# Fitting a minibinder to the loops of a chagasin-domain protein

A loop tryptophan, with its broad indole ring, is the most distinctive residue of this site, which also includes another tryptophan, several arginines and a short proline-serine-serine helix. The target is a proteinase inhibitor I42 chagasin domain-containing protein from Micromonosporaceae, and the binder is a 68-residue, three-helix minibinder. All structures and changes in binding described here are computed, not measured.

Target sequence: MARLELTEADAGRSYPAAPGDLVVVQLAETPSSGYRWQLDAVDSAVLAPAGDSFRPEREGWGGVGSRQLRFTATGGGRTALRLVLSRGWEAGERPARRFEVTIHVTDPVRSD

Starting binder: SEEETLAEVAQTIREFLRDLKGRAKNDADLFRMGEDLVRKELYPYFDKEMNKKIDEEMKKAHEEVIGE

Modelled complex:
Amino acid sequence: MARLELTEADAGRSYPAAPGDLVVVQLAETPSSGYRWQLDAVDSAVLAPAGDSFRPEREGWGGVGSRQLRFTATGGGRTALRLVLSRGWEAGERPARRFEVTIHVTDPVRSD
Amino acid sequence: SEEETLAEVAQTIREFLRDLKGRAKNDADLFRMGEDLVRKELYPYFDKEMNKKIDEEMKKAHEEVIGE
């Protein structure tokens, strides 16, 4: 099973995947600002959320680092993967940044 | 720098409190809500010494926001 790694430079593009592949999006985040990358939209039948983690450039200082959001390709089809940088407790706020790619997952029955 | 980071944190905390003010029952409730949010959203990203300084910034920010 393969691992597709994406960064902000990949925004707006389309990528193929196979069932069981891991799609990983790594995006810059500064925790001291309160803003966090959050899932906005995905067809979970095609790409299922598989957790997230944060890796700071320097430990213990709340400064810039990389948020890793992970997804498992589960069913054949096409989905947009949309992420937003926002403060989730602020109702009605516009996101500070957006990220979107399109993922095309092959039909699992066909590979048999 | 540490000074620049604490300035950013202080601003973030003030923004937390301003957003919460309309939902808080009173000044004491606002403080508790702010502490919970700071603990949830900021503490995991700082060491223990910095979290002590963040607590002091929270107290200052609360006094400032309730005085608005």

At the outset, binder helix 1 runs past target W61, S32, S33, R87 and W89. Helix 2 meets target R36 and W89, and the loop after it lies against target G60, W61 and G62. Each variant is made from, and compared with, the best design so far, called the incumbent. Replacements always refer to the binder.

## Around target R87 and the binder loop

The D19V+F46Y variant looks like a large improvement in predicted binding. Binder D19 sits near the like charge of target E90, whereas V19 rests on target W89, plausibly trading repulsion for nonpolar contact. Binder Y46 keeps target W61 but gives up the phenylalanine's contacts with S32 and G62. Neither replacement can be credited alone, and both are carried forward.

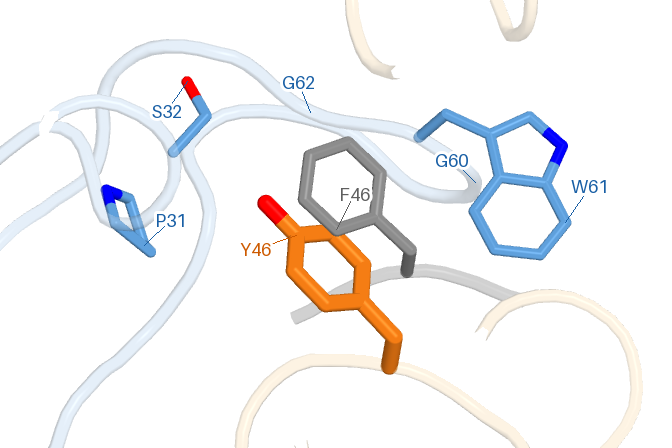
F46Y near target S32, W61 and G62, with the old side chain gray, the new one orange and target residues blue. In every panel, a dashed line is a polar contact in that particular model; a bond that most other predictions lack is treated as absent in the text.

Versus the incumbent, E15D+L37F is predicted to be the stronger binder. The shorter D15 preserves the salt bridge to target R87 and also packs against it, while F37 takes over the leucine's contact with target W89. A closer fit at either position could explain the gain, and both replacements stay.

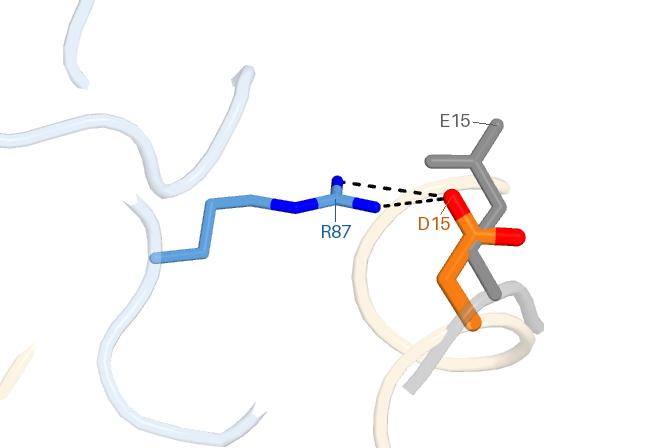
E15D beside target R87.

For S1L+D15L, the predicted effect on binding is strongly unfavorable. Binder S1 only grazes target W61, but D15 pairs with target R87, which leucine cannot do. The variant cannot be placed reliably on the target, so blaming the lost charge is an inference.

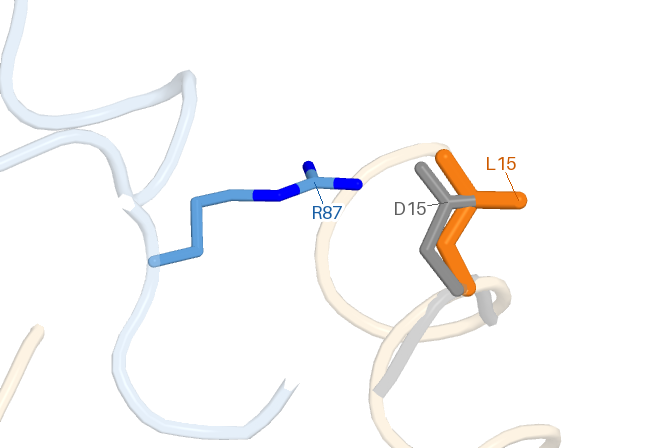
D15L, overlaid on the incumbent's pose, beside target R87.

D15F+Y46P looks like a large step backward in predicted binding. No dependable arrangement emerges. Phenylalanine cannot form the salt bridge to target R87, and proline restricts the binder loop while removing a tyrosine that now hydrogen-bonds to the target S32 backbone. Either change may be responsible.

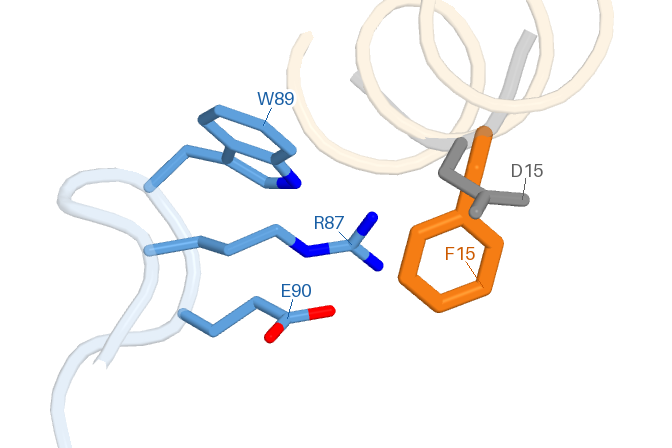
D15F, overlaid on the incumbent's pose, near target R87, W89 and E90.

## Target R36 and the short helix

Against the incumbent, E41Q+M50L is expected to bind about equally well. Binder Q41 keeps the backbone hydrogen bond with target R36 but loses the salt bridge, and L50 touches target W61 as methionine does. The charge pair appears dispensable, and the incumbent stays.

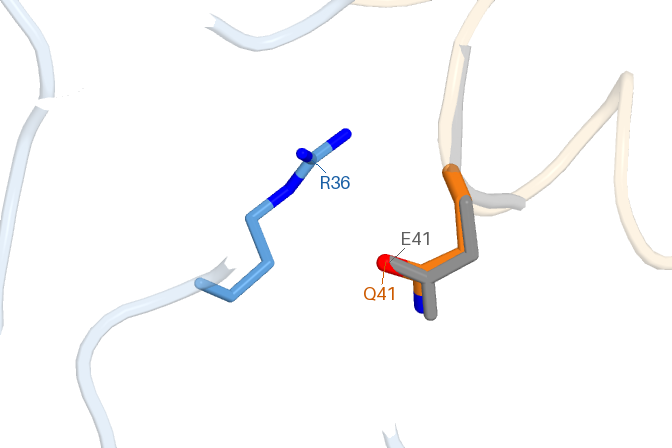
E41Q beside target R36.

The computed verdict on F16V+E41Y is strongly unfavorable. Binder V16 still reaches target W89 and adds R87, while Y41 exchanges the salt bridge for packing against target R36 and W89. Elsewhere, binder E8 loses its packing against target S32 and S33, and binder T12 leaves W89, suggesting that helix 1 sits less well.

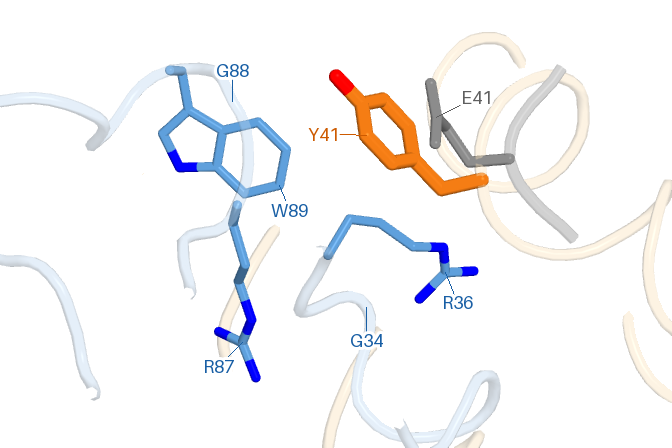
E41Y among target G34, R36, R87 and W89.

T5V+E8D makes little difference to predicted binding and is not kept. Binder V5 stays against target W61 without the threonine's hydrogen bond to its backbone. The shorter D8 gives up a hydrogen bond to target S32 and scarcely reaches it. A new bond from binder Y46 to the target G62 backbone may compensate.

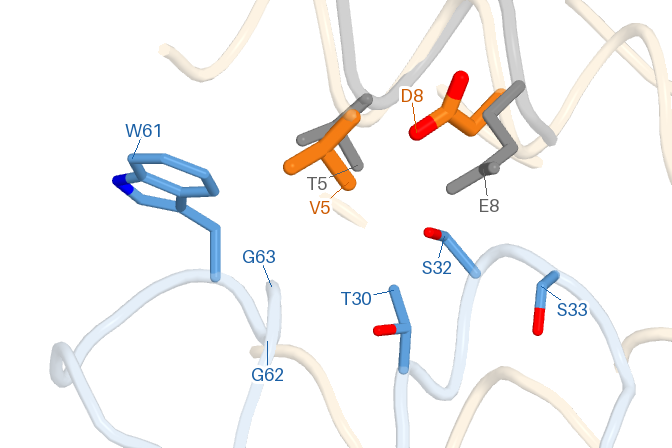
T5V and E8D near target S32, S33, W61 and G62.

Compared with the incumbent, T12Y+L42D is predicted to bind far more weakly. Its placement is uncertain. Binder T12 hydrogen-bonds to the backbone of target S32 and S33, where a tyrosine may be too large. L42D also puts a charge at a nonpolar position with little target contact, which could disturb the binder's own fold.

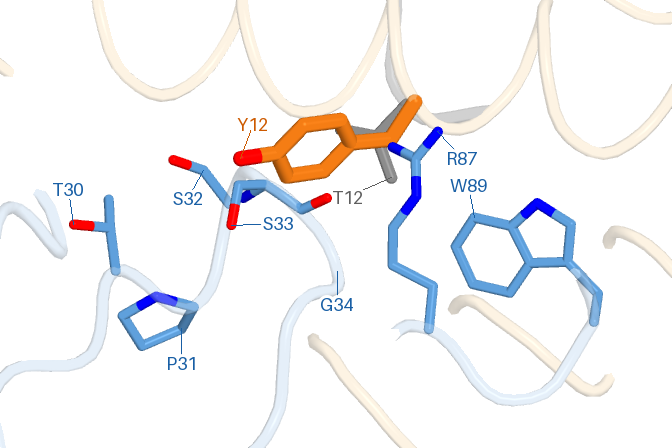
T12Y, overlaid on the incumbent's pose, near target S32, S33 and W89.

The prediction for L20V+E41D is neutral, so the incumbent remains. Binder L20 only brushes target W89, and V20 has no persistent contact. Binder D41 retains the backbone hydrogen bond with target R36 without the salt bridge, again suggesting that this charge pair contributes little.

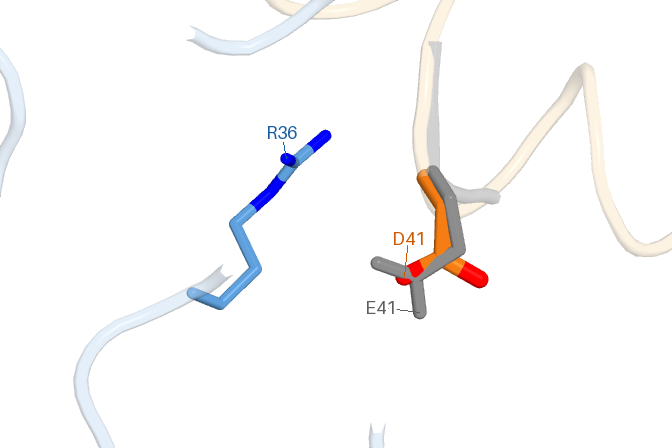
E41D beside target R36.

E2Q+T12K looks like a major setback for modelled binding. In the incumbent, E2 lies against target W61, and T12 fits against target S33 and W89. The variant yields no trustworthy complex, but a long, charged lysine seems unlikely to reproduce the threonine's close hydrogen bonding to the target backbone.

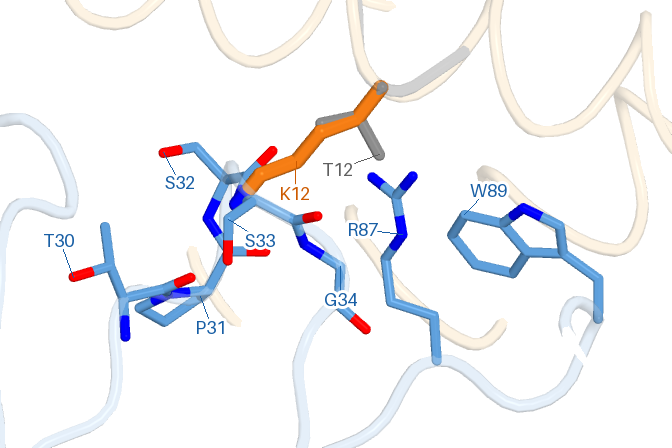
T12K, overlaid on the incumbent's pose, near target S32, S33 and W89.

## The binder loop and helix 1

Versus the incumbent, F16W+Y46R is expected to be a much weaker binder. The new side chains cannot be located with confidence. Tryptophan may crowd the place where binder F16 meets target W89, while arginine brings a charge to the position facing target W61 and G62.

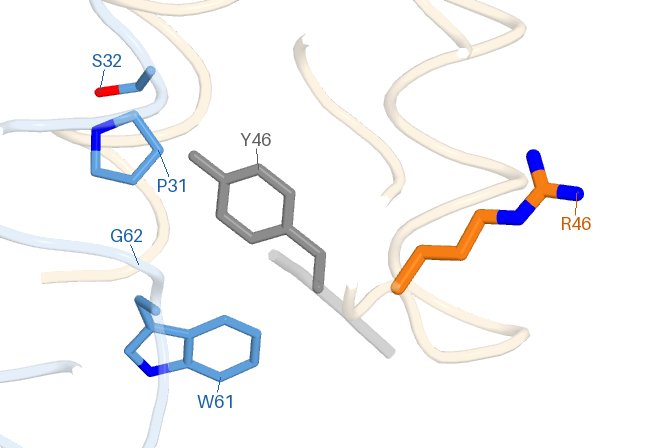
Y46R, overlaid on the incumbent's pose, near target S32, W61 and G62.

For E2I+Y45I, the computed effect is strongly unfavorable. Binder I45 keeps target P31 and F54 but loses the tyrosine's contact with R36 and its hydrogen bond to R67. Binder I2 also largely withdraws from target W61. The tyrosine's reach and hydroxyl probably matter, although this pair does not isolate them.

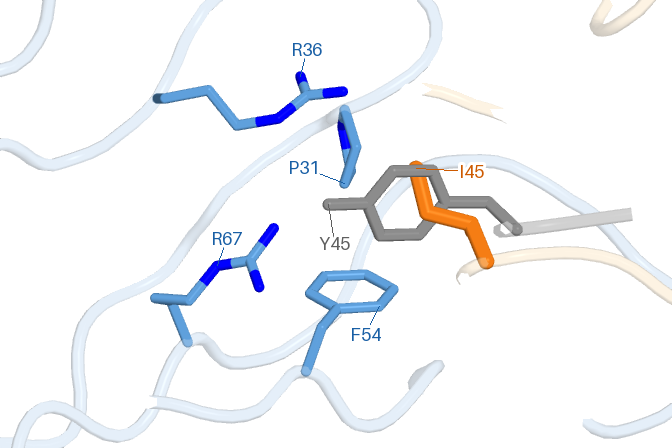
Y45I among target P31, R36, F54 and R67.

E8N+T12Q looks like a large loss in predicted affinity. Both original side chains hydrogen-bond to the target's short helix, and the variant finds no reliable position. Glutamine is polar but longer than threonine, so polarity alone may be insufficient at binder position 12.

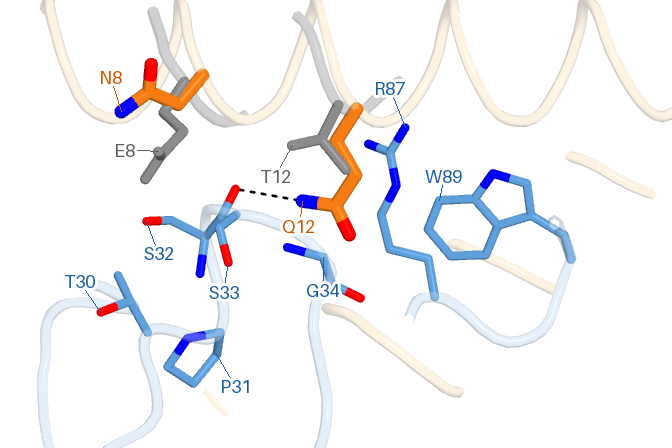
T12Q and E8N, overlaid on the incumbent's pose, near target S32 and S33.

Relative to the incumbent, T5Y+R23Q is predicted to be the weaker binder. Binder Y5 touches target W61 and G63 but lacks the threonine's hydrogen bond, and binder M50 loses W61. Q23 gives up a marginal contact with target W89. Since valine also lacks that hydrogen bond without evident cost, tyrosine's bulk is a likelier cause.

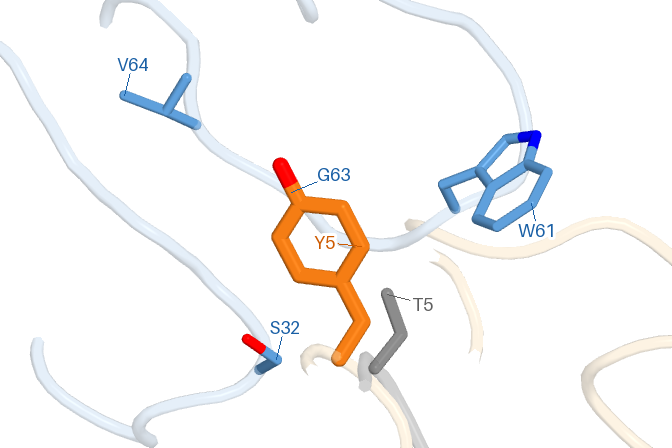
T5Y near target W61, G63 and V64.

The computed verdict on V9T+Y46T is favorable, and both replacements join the incumbent. Binder T9 contacts target S32 less than valine does, and T46 keeps only W61 of the tyrosine's partners. However, binder Y45 and D47 regain backbone-to-backbone hydrogen bonds with target G62 and G60, respectively. The smaller residue at 46 may let the loops settle together.

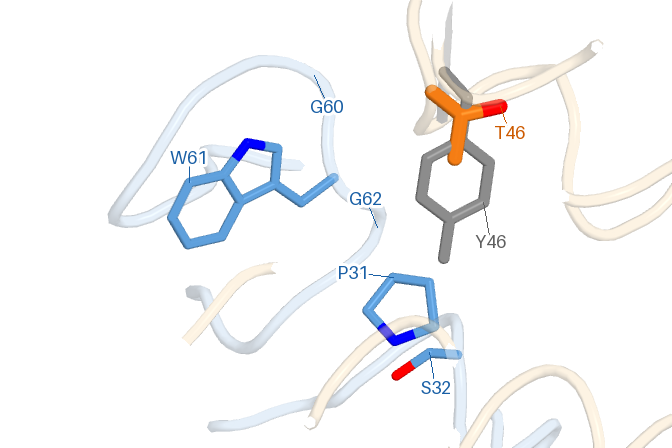
Y46T near target S32, G60, W61 and G62.

## The surroundings of target W61 and W89

E2M+V19I looks essentially unchanged in predicted binding and is not adopted. Binder M2 lies against target W61 as glutamate does, and I19 meets target W89 as valine does. Both positions seem to allow some latitude.

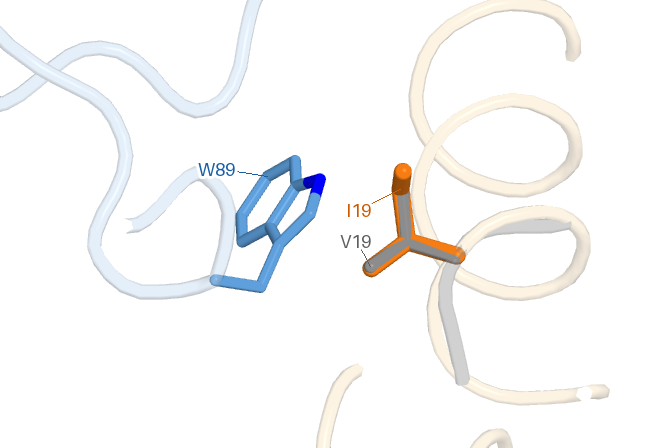
V19I beside target W89.

Against the incumbent, D15Y+T46S is expected to bind far more weakly. No well-defined complex results. Tyrosine removes the charge that pairs with target R87, as leucine and phenylalanine do, while serine lacks a methyl group that may help binder T46 rest on target W61.

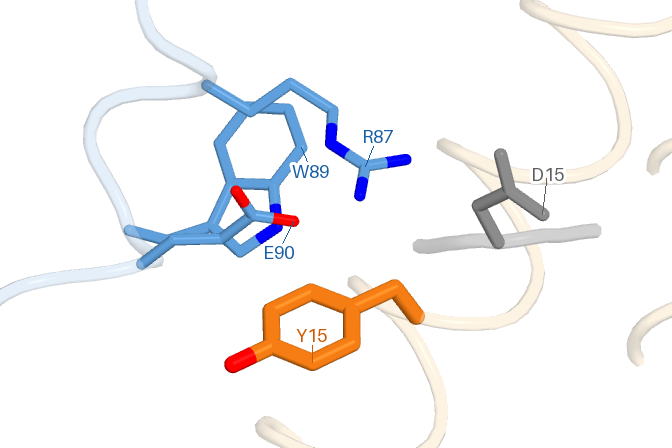
D15Y near target R87, W89 and E90.

The prediction for S1I+L42W is strongly unfavorable. Binder residue 1 remains peripheral. Unlike the leucine, W42 hydrogen-bonds to the target P31 backbone and presses against S32 and W61. Yet binder E2 loses W61, and binder Y45 loses its backbone bond to target G62 and its packing against R67. The indole may gain its contacts by displacing better ones.

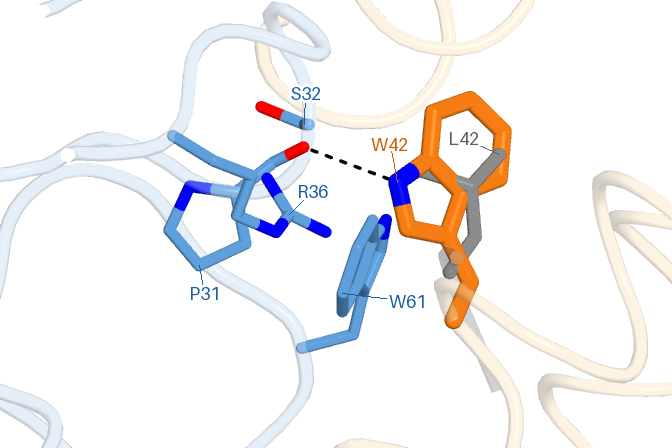
L42W among target P31, S32, R36 and W61.

E8S+F37W looks like a large step backward in modelled binding. Binder S8 no longer holds target S32 or S33, W37 adds target G34 to its W89 contact, and binder D15 loses its packing against target R87. Because E8D also sheds contacts in a neutral variant, crowding by W37 may contribute, but the contacts do not settle the cause.

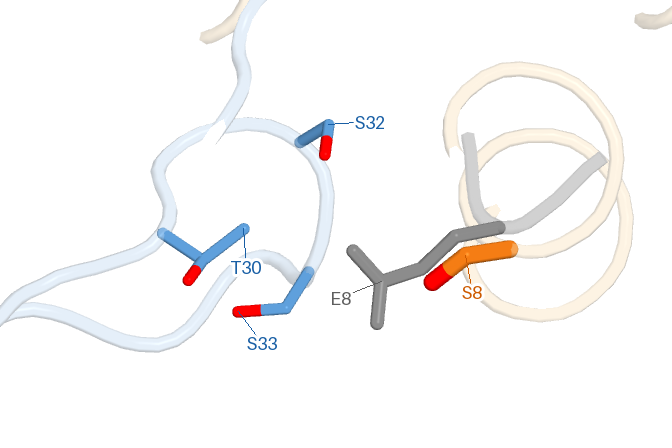
E8S near target T30, S32 and S33.

## The interface as a whole

The best design carries V9T+E15D+D19V+L37F+F46T relative to the start. It is predicted to bind far better than the starting binder, and its interface is modelled with confidence.

Final binder: SEEETLAETAQTIRDFLRVLKGRAKNDADLFRMGEDFVRKELYPYTDKEMNKKIDEEMKKAHEEVIGE

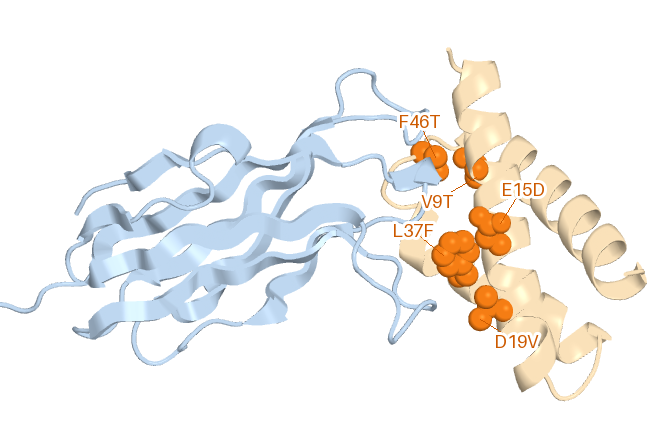
The final complex, with the target pale blue, the binder pale orange and side chains that differ from the start as orange spheres.

The predictions favor a nonpolar cluster around target W89, supplied by binder F16, V19 and F37. Nearby, they favor an acid at binder position 15, here aspartate, to pair with target R87, and a compact threonine at 12 to hydrogen-bond to the backbone of target S32 and S33. In the binder loop, they favor tyrosine at 45 against target P31, F54 and R67, threonine at 46 against W61, and backbone pairing with G60 and G62. The salt bridge from binder E41 appears optional.

Because every variant combines replacements, the cautions are inferences. The predictions argue against removing the acid at binder position 15, enlarging T12, replacing the ring of Y45, putting a charge at 42, or introducing larger aromatic side chains at 5, 16, 37, 41 or 42. Added contact does not appear to help when it displaces an existing close fit.